# Mutating a Nanobody Against a Chloroflexota Glutaredoxin

The target is a glutaredoxin from Chloroflexota, a member of a family of small redox proteins.

Target sequence: MPAVSTPLPELILYARPGCHLCDEARGAIELVLADRRRRGLSVPTVVERDIEADPELHRRFLERIPVVELGTARLELATSVARLRRLLADVLDDVDAPAPV

The binder is a nanobody of 122 residues, with this starting sequence: QVQLQESGGGSVQPGGSLTLSCAASGYISSNRPMGWFRQAPGKENEGVAAIFLRNGTATYADSVKGRFTISRDNAKDTVYLRMNSLKPEDTAIYYCASFFVYHDPDAEDNYWGQGTQVTVSS

Backbone model:
């Protein structure tokens, strides 16, 4: 192990069953992750959250899904391959020093 | 060992159509997602379309939605990208890929083609 780094944040997809835009987001995420894997860039673990299983999430996100959250960054209506690629690059690539506080 | 070979690229005028094909020269499990990526001169790489095995869903970049159609012939391990209503902005090198990262981040085998040029100009 040449270096110890900060653990990657999870890529959280907020979605619900029967959501066509959420299917588009899942596909867009897969395209972005596959490209990053080919380039040798970091690839976060994807975790899905069903907003219908949590009333607070339902209230917050019903009109905004699919929502992608990565670290402190958020992208609503996250179906754009280009925007998702930029989100991951901004959060995961060229990160400032490990202790920016 | 799997190799992906694209074909069908070329030059067309705006409004024209092309169909790209991607054939595997080895075994690819029918449950692996496959898709297309492109890189235009001076622009960043972009995922264009993917087809997933779990529910057969196809996903498209916004810029090609309604104009491009991805399909898969699992019996031949071949993926097609039918491109209609082509615009100069679609000019790029198009890459076929077989990948399985979303559902198995530990998967080590992702396969990429060499690319085929698509040029849309008058």
């Amino acid at each position: 192990m040449p270096a110890v780094s900060t653990p990657l944040p999870e890529l959280i997809l907020y979605a619900r069953p029967g959501c066509h835009l959420c299917d588009e987001a899942r596909g867009a995420i897969e395209l972005v992750l596959a490209d990053r894997r080919r380039r040798g860039l970091s690839v976060p673990t994807v975790v899905e959250r069903d907003i219908e299983a949590d009333p607070e999430l339902h209230r917050r996100f019903l009109e905004r899904i699919p929502v992608v959250e990565l670290g402190t960054a958020r992208l609503e209506l996250a179906t754009s391959v280009a925007r998702l690629r930029r989100l991951l690059a901004d959060v995961l690539d060229d990160v400032d020093a490990p202790a920016p506080v | 060992q799997v190799q992906l070979q694209e074909s069908g690229g070329g030059s067309v005028q705006p409004g024209g159509s092309l169909t790209l094909s991607c054939a595997a020269s080895g075994y690819i499990s029918s449950n692996r997602p496959m898709g297309w990526f492109r890189q235009a001169p001076g622009k960043e790489n972009e995922g264009v379309a993917a087809i997933f095995l779990r529910n057969g869903t196809a996903t498209y970049a916004d810029s090609v939605k309604g104009r491009f159609t991805i399909s898969r012939d699992n019996a031949k391990d071949t993926v097609y990208l039918r491109m209609n209503s082509l615009k100069p902005e679609d000019t790029a090198i198009y890459y076929c890929a077989s990948f399985f990262v979303y559902h198995d981040p530990d998967a080590e085998d992702n396969y990429w083609g060499q690319g085929t040029q698509v040029t849309v100009s008058s």

The site centers on a target helix, where Gly27, Leu31 and Ala34 form a nonpolar surface bordered by charged Glu24, Glu30, Asp35, Arg37 and Arg38. A neighboring strand adds Val46 and Glu48. The nanobody meets this surface with its CDR2 and CDR3 loops and part of its framework.

All structures and outcomes here are computed predictions rather than measurements, and real binding may differ. Residues are numbered sequentially along each chain, without an antibody numbering scheme. Each mutant changes one binder residue in the best design so far, and a mutation is carried forward only where stated.

## Ala50→Phe

Problem: Is Ala50→Phe a good or a bad idea for predicted binding?

Solution: A bad idea, as predicted binding drops. Ala50, in CDR2, rests against target Leu31. With phenylalanine there, the nanobody cannot be placed reliably on the target, which suggests that the ring needs more room than the site offers.

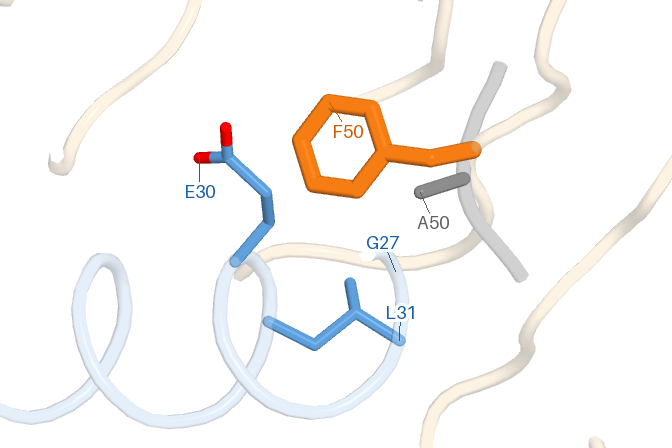
Ala50→Phe near target Gly27, Glu30 and Leu31, with the old side chain in gray, the new one in orange and target residues in blue. Only one of the repeated predictions is pictured each time, with dashes for its possible hydrogen bonds; the text follows the consensus of the predictions, so the two can differ.

## Asn110→Asp

Problem: Is the Asn110→Asp mutant predicted to bind the target more strongly?

Solution: Yes, it is predicted to bind far more strongly, and it becomes the best design so far. Asn110, in CDR3, only grazes target Arg37, whereas aspartate forms a salt bridge with it. Elsewhere in the binder, Phe100 gains a backbone hydrogen bond to that arginine, and Val101 loses one to target Glu30. Since aspartate has nearly the shape of asparagine, its negative charge probably accounts for the gain.

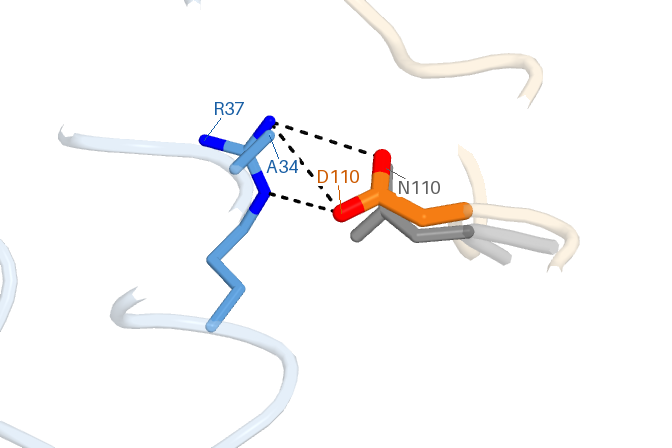
Asn110→Asp beside target Ala34 and Arg37.

## Asp110→Phe

Problem: Is it true that Asp110→Phe would leave predicted binding unaffected?

Solution: No, binding is expected to drop. Phenylalanine lies against target Ala34 but gives up the salt bridge to target Arg37, and binder Phe100 also loses hold of that arginine. New contacts elsewhere, including binder Pro33 against target Glu30, apparently cannot make up for the charge pair.

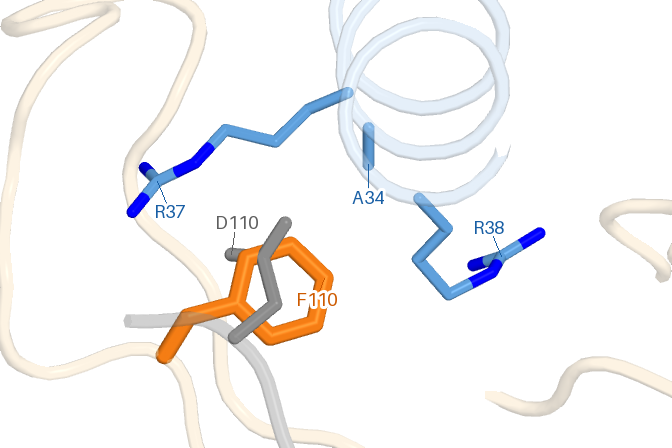
Asp110→Phe with target Ala34, Arg37 and Arg38.

## Phe100→Leu

Problem: Can the Phe100→Leu mutant be expected to out-bind the best design so far?

Solution: No, the prediction is roughly a tie. Phe100, in CDR3, leans on target Arg37 and makes a backbone hydrogen bond to it. Leucine keeps the packing without the bond, and binder His103 loses a hydrogen bond to target Glu48. An aromatic ring seems unnecessary here.

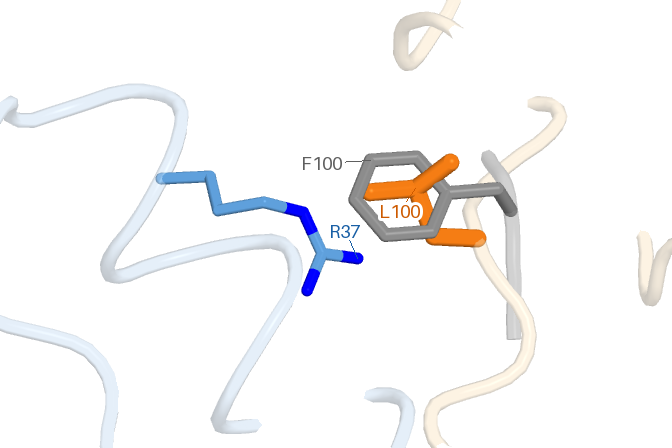
Phe100→Leu beside target Arg37.

## Phe100→Tyr

Problem: Does Phe100→Tyr undermine the predicted binding of the best design so far?

Solution: No, the mutant is predicted to keep pace. Tyrosine only brushes target Glu30 and Arg37, losing phenylalanine's packing and backbone hydrogen bond. Binder Thr59 gains a hydrogen bond to the backbone of target Glu24, while binder His103 loses its bond to target Glu48, so gains and losses may cancel.

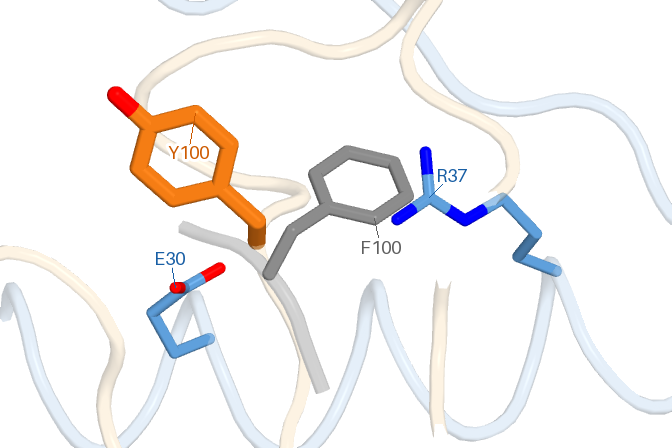
Phe100→Tyr with target Glu30 and Arg37.

## Ala50→Phe alongside Asp110

Problem: Does Ala50→Phe weaken predicted binding now that the binder carries Asp110?

Solution: Yes, predicted binding falls sharply. Alanine's contact with target Leu31 again gives way to a complex with no dependable arrangement. The salt bridge at binder position 110 does not rescue what is probably crowding against the helix.

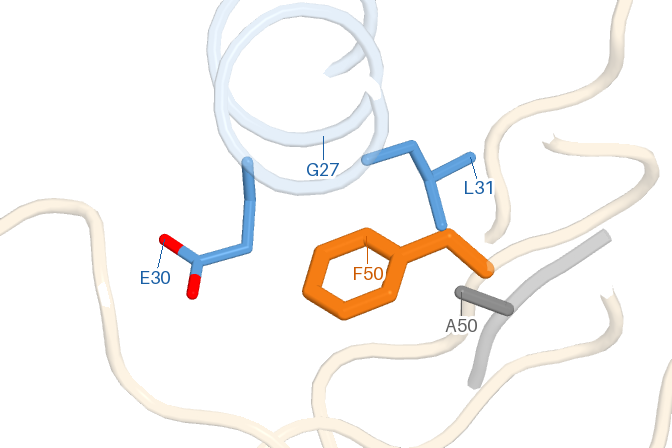
Ala50→Phe near target Gly27, Glu30 and Leu31.

## Phe52→Tyr

Problem: Phe52→Tyr: good idea or bad idea for predicted binding?

Solution: Neither, really, as computed binding holds steady. Phe52, in CDR2, sits against target Gly27 and Glu30, and tyrosine trades that packing for a hydrogen bond to the glutamate. Binder Val101 regains its backbone bond to target Glu30, but binder Phe100 lets go of target Arg37, possibly offsetting the new bonds.

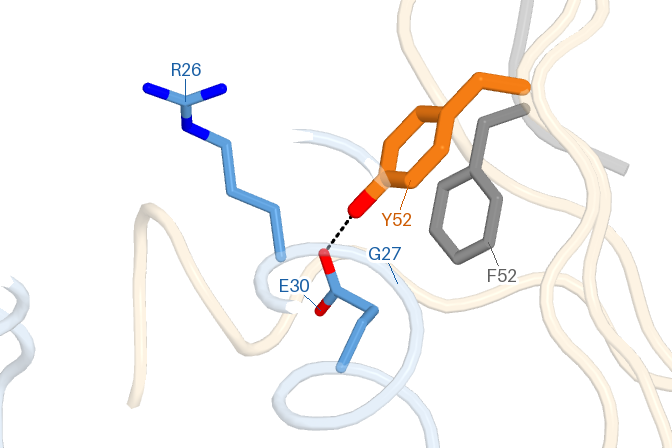
Phe52→Tyr with target Arg26, Gly27 and Glu30.

## Phe99→Pro

Problem: Is the Phe99→Pro mutant predicted to bind more strongly?

Solution: No, it is predicted to bind far more weakly. Phe99, in CDR3, covers target Glu30 and Ala34. Proline touches both, plus target Leu31, so its own contacts do not explain the fall. Further along the loop, Tyr102 loses target Leu33 and His103 loses its hydrogen bond to target Glu48. Proline may constrain the loop unfavorably, and it lacks phenylalanine's broad nonpolar face.

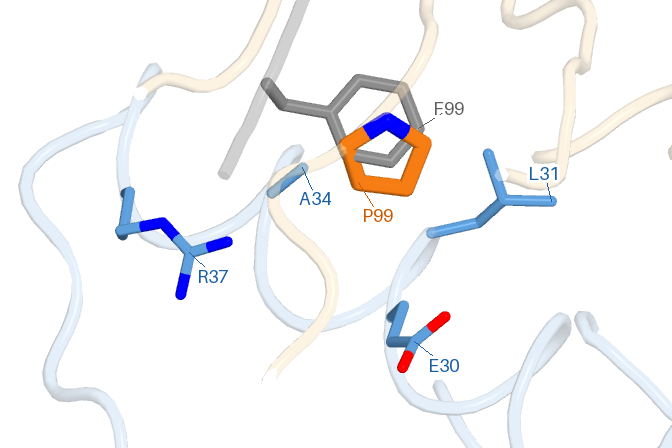
Phe99→Pro with target Glu30, Leu31, Ala34 and Arg37.

## Phe100→Ser

Problem: Is it true that Phe100→Ser would leave predicted binding unaffected?

Solution: No, binding is expected to rise, and Ser100 joins Asp110 in the best design so far. Serine gives up phenylalanine's hold on target Arg37, making only glancing contact with it and with target Glu30. Binder Pro33 now meets that glutamate, binder Val101 makes a backbone hydrogen bond to it, and binder Asp62 bonds to the backbone of target Val81. Losses include the salt bridge from binder Glu44 to target Arg85. Since leucine and tyrosine only tie, a small side chain may let the loop settle more comfortably.

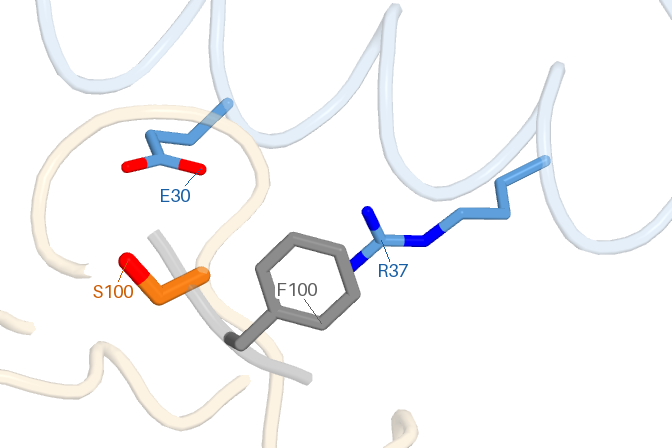
Phe100→Ser beside target Glu30 and Arg37.

## Val101→His

Problem: Can the Val101→His mutant be expected to out-bind the best design so far?

Solution: No, modelled binding is about level. Val101, in CDR3, touches target Leu33, Ala34 and Arg37 and makes a backbone hydrogen bond to target Glu30. Histidine instead concentrates on the glutamate, with packing and a hydrogen bond, while binder Glu44 recovers its salt bridge to target Arg85. The exchange looks even.

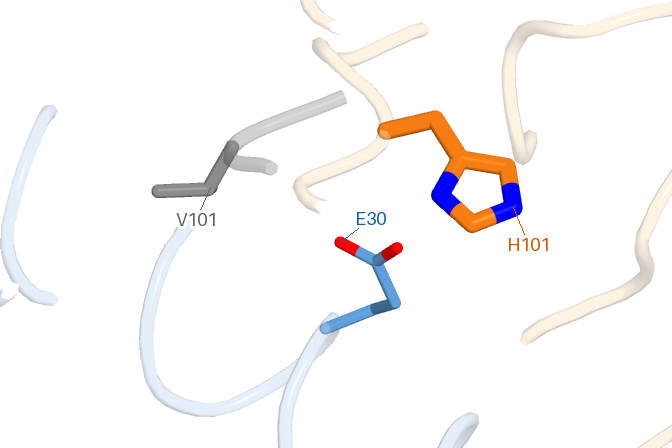
Val101→His beside target Glu30, with the old binder laid onto the new pose.

## Phe99→His

Problem: Does Phe99→His undermine what the best design so far is predicted to do well?

Solution: Yes, it severely undermines predicted binding. Histidine retains phenylalanine's contacts with target Glu30 and Ala34 and even adds a hydrogen bond to the glutamate, while binder Asp62 loses its bond to target Val81. These changes hardly explain so large a drop. Burying a more polar ring may cost more in lost contact with water than the new bond repays.

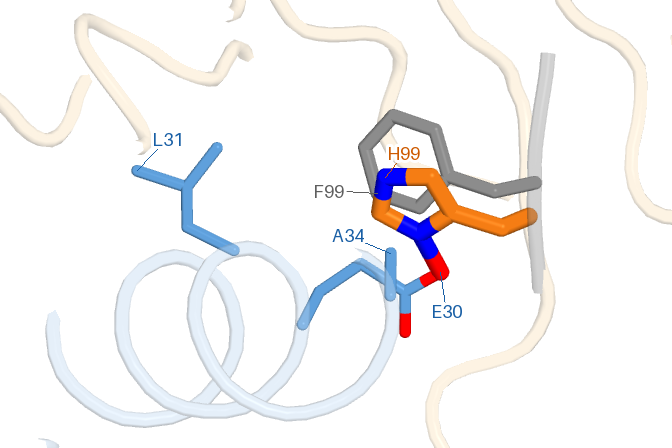
Phe99→His with target Glu30, Leu31 and Ala34.

## Tyr102→Glu

Problem: Does Tyr102→Glu weaken predicted binding?

Solution: Yes, the mutant is predicted to bind more weakly. Tyr102, in CDR3, spans the target's helix and strand, lying against Ile29, Glu30, Val46 and Glu48 and hydrogen bonding to the last. Glutamate keeps no consistent contact with the target. The missing ring probably matters, and the nearby target glutamates may repel the new negative charge.

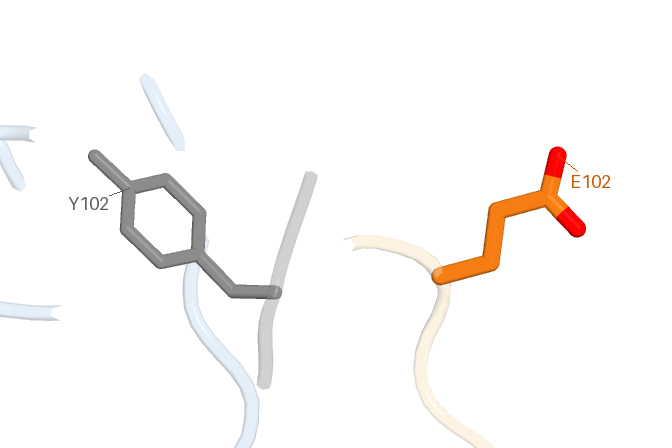
Tyr102→Glu, with the old binder laid onto the new pose and no target residue close enough to be drawn.

## Val101→Ile

Problem: Is Val101→Ile a good or a bad idea for predicted binding?

Solution: Neither, as predicted affinity stays about the same. Although larger, isoleucine rests only on target Glu30, without valine's backbone hydrogen bond or its contacts with target Leu33, Ala34 and Arg37. Those contacts seem dispensable, and extra nonpolar bulk brings no evident benefit.

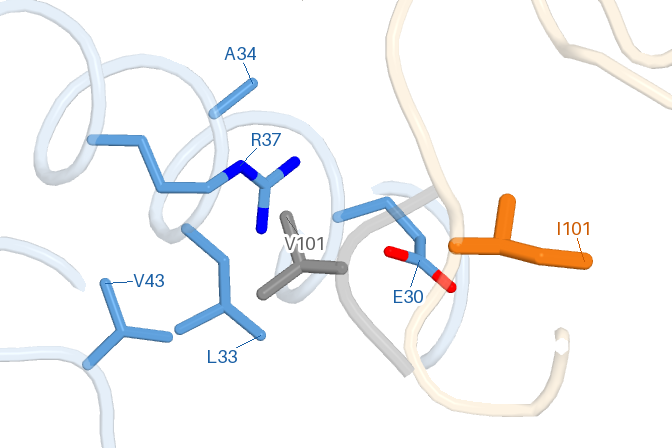
Val101→Ile with target Glu30, Leu33, Ala34, Arg37 and Val43.

## His103→Tyr

Problem: Is the His103→Tyr mutant predicted to bind the target more strongly?

Solution: No, its predicted binding is comparable. His103, in CDR3, lies against target Glu30 and hydrogen bonds to it through both backbone and side chain. Tyrosine leans on target Arg26 instead. Aromatic rings often sit well against arginine, which may compensate for the lost bonds.

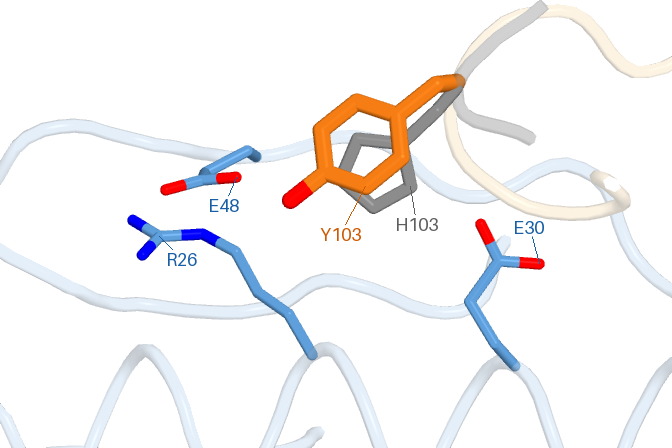
His103→Tyr with target Arg26, Glu30 and Glu48.

## Phe52→Pro

Problem: Is it true that Phe52→Pro would leave predicted binding unaffected?

Solution: Yes, computed binding is essentially unchanged. Phenylalanine touches target Gly27, whereas proline makes no lasting contact. Other contacts shift both ways: binder Thr59 reaches target Leu31, for example, while binder Pro33 leaves target Glu30. Together with the tyrosine mutant, this suggests that position 52 carries little of the interface.

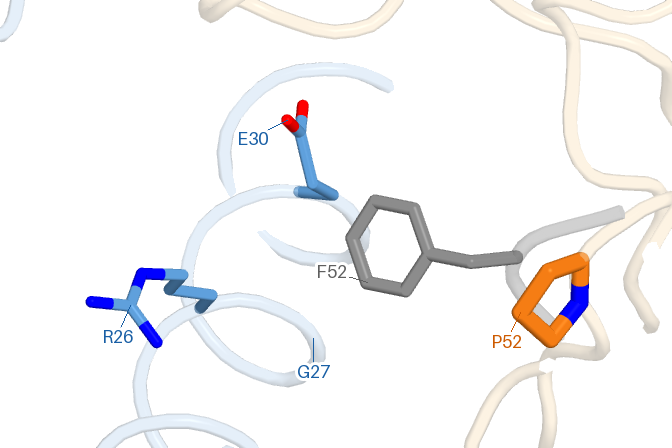
Phe52→Pro near target Arg26, Gly27 and Glu30.

## Val101→Thr

Problem: Can the Val101→Thr mutant be expected to out-bind the best design so far?

Solution: Yes, it is predicted to, and Thr101 is carried forward. Threonine rests against target Glu30, giving up valine's backbone hydrogen bond and its contacts with target Leu33, Ala34 and Arg37. Binder Tyr102 picks up target Leu33, and binder Thr59 reaches target Leu31. Histidine and isoleucine also touch the glutamate yet only tie, so that contact alone does not explain the gain. A side chain both compact and polar may better suit these charged surroundings.

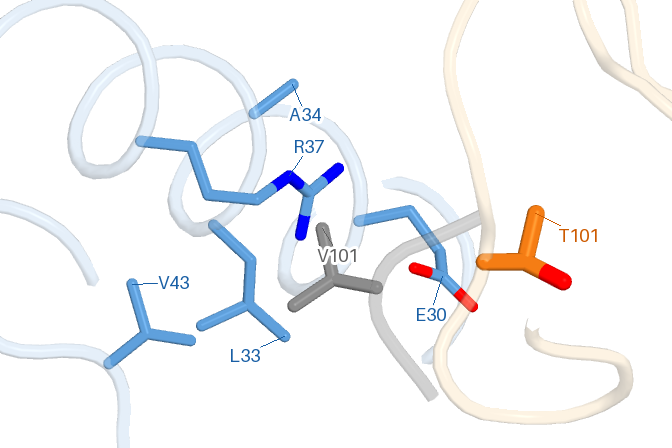
Val101→Thr with target Glu30, Leu33, Ala34, Arg37 and Val43.

## Asp110→Asn

Problem: Does Asp110→Asn undermine the predicted binding of the best design so far?

Solution: Yes, binding is expected to suffer. The salt bridge to target Arg37 dwindles to a faint touch, and binder Ser100 loses the backbone hydrogen bond that it now makes to the same arginine. This reversal supports the inference that the charge matters, even after other changes in the loop.

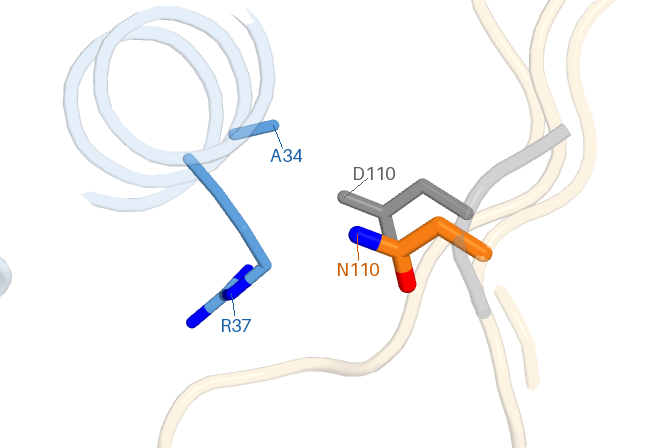
Asp110→Asn beside target Ala34 and Arg37.

## Ala50→Arg

Problem: Does Ala50→Arg weaken predicted binding?

Solution: Yes, predicted binding is far weaker. Alanine fits against target Leu31, but arginine leaves the nanobody's placement uncertain, so no new contacts can be trusted. As with phenylalanine, size is the likely obstacle, perhaps compounded here by a charge facing a nonpolar surface.

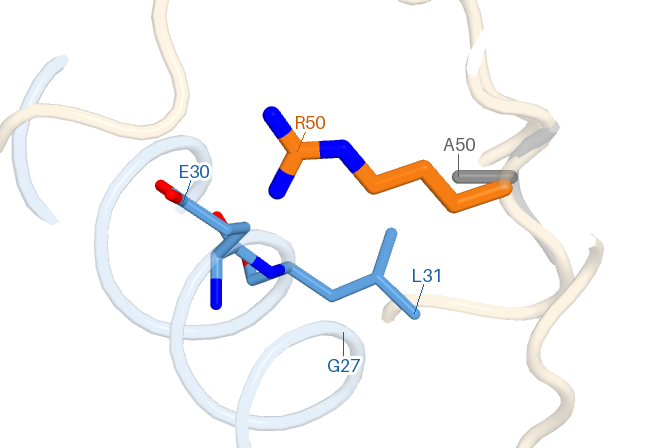
Ala50→Arg near target Gly27, Glu30 and Leu31, with the mutant laid onto the earlier design's pose.

## Ala107→Pro

Problem: Ala107→Pro: good idea or bad idea for predicted binding?

Solution: Neither, as modelled binding holds steady. Ala107, in CDR3, makes a backbone hydrogen bond to target Arg37 in the starting design, but by now it has no persistent target contact. Proline has none either, and the loop appears to tolerate its rigidity here.

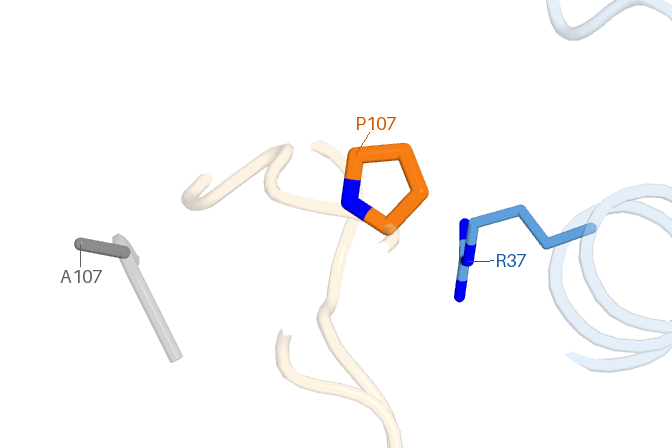
Ala107→Pro near target Arg37, with the old binder laid onto the new pose.

## The final design: Phe100→Ser, Val101→Thr and Asn110→Asp

The best design overall carries these three CDR3 mutations. It is predicted to bind far better than the starting nanobody, and its interface is modelled with confidence.

Final sequence: QVQLQESGGGSVQPGGSLTLSCAASGYISSNRPMGWFRQAPGKENEGVAAIFLRNGTATYADSVKGRFTISRDNAKDTVYLRMNSLKPEDTAIYYCASFSTYHDPDAEDDYWGQGTQVTVSS

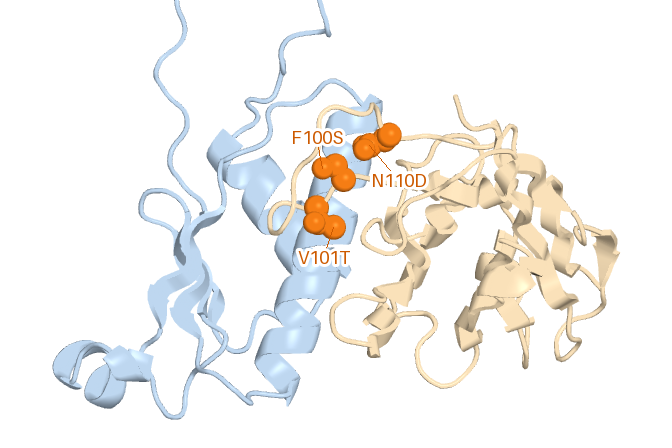
The whole final complex, with the target in pale blue, the binder in pale orange and the side chains that differ from the start as orange spheres.

## What this target wants from a binder

The predictions favor a negative charge at binder position 110, where aspartate pairs with target Arg37. They also favor small Ala50 against target Leu31, the nonpolar ring of Phe99 over target Glu30 and Ala34, and Tyr102 reaching from the helix to target Val46 and Glu48. Between those two aromatic residues, the small polar Ser100 and Thr101 fare best among the side chains tried.

The binder's framework surrounds this core in the final model, with Phe37 against target Leu31, Tyr95 and Trp112 against target Arg38, and salt bridges from Lys65 to target Glu24 and from Glu44 to target Arg39 and Arg85. No mutant tests how much these contribute. Binder positions 52, 103 and 107 accept the replacements tried without a predicted gain.

The predictions disfavor bulk at binder position 50, proline or histidine at 99, glutamate at 102 and loss of the charge at 110. They also give little reason to pursue a hydrogen bond to target Glu30 for its own sake, since Tyr52, His99 and His101 in the binder each make one without improving predicted binding.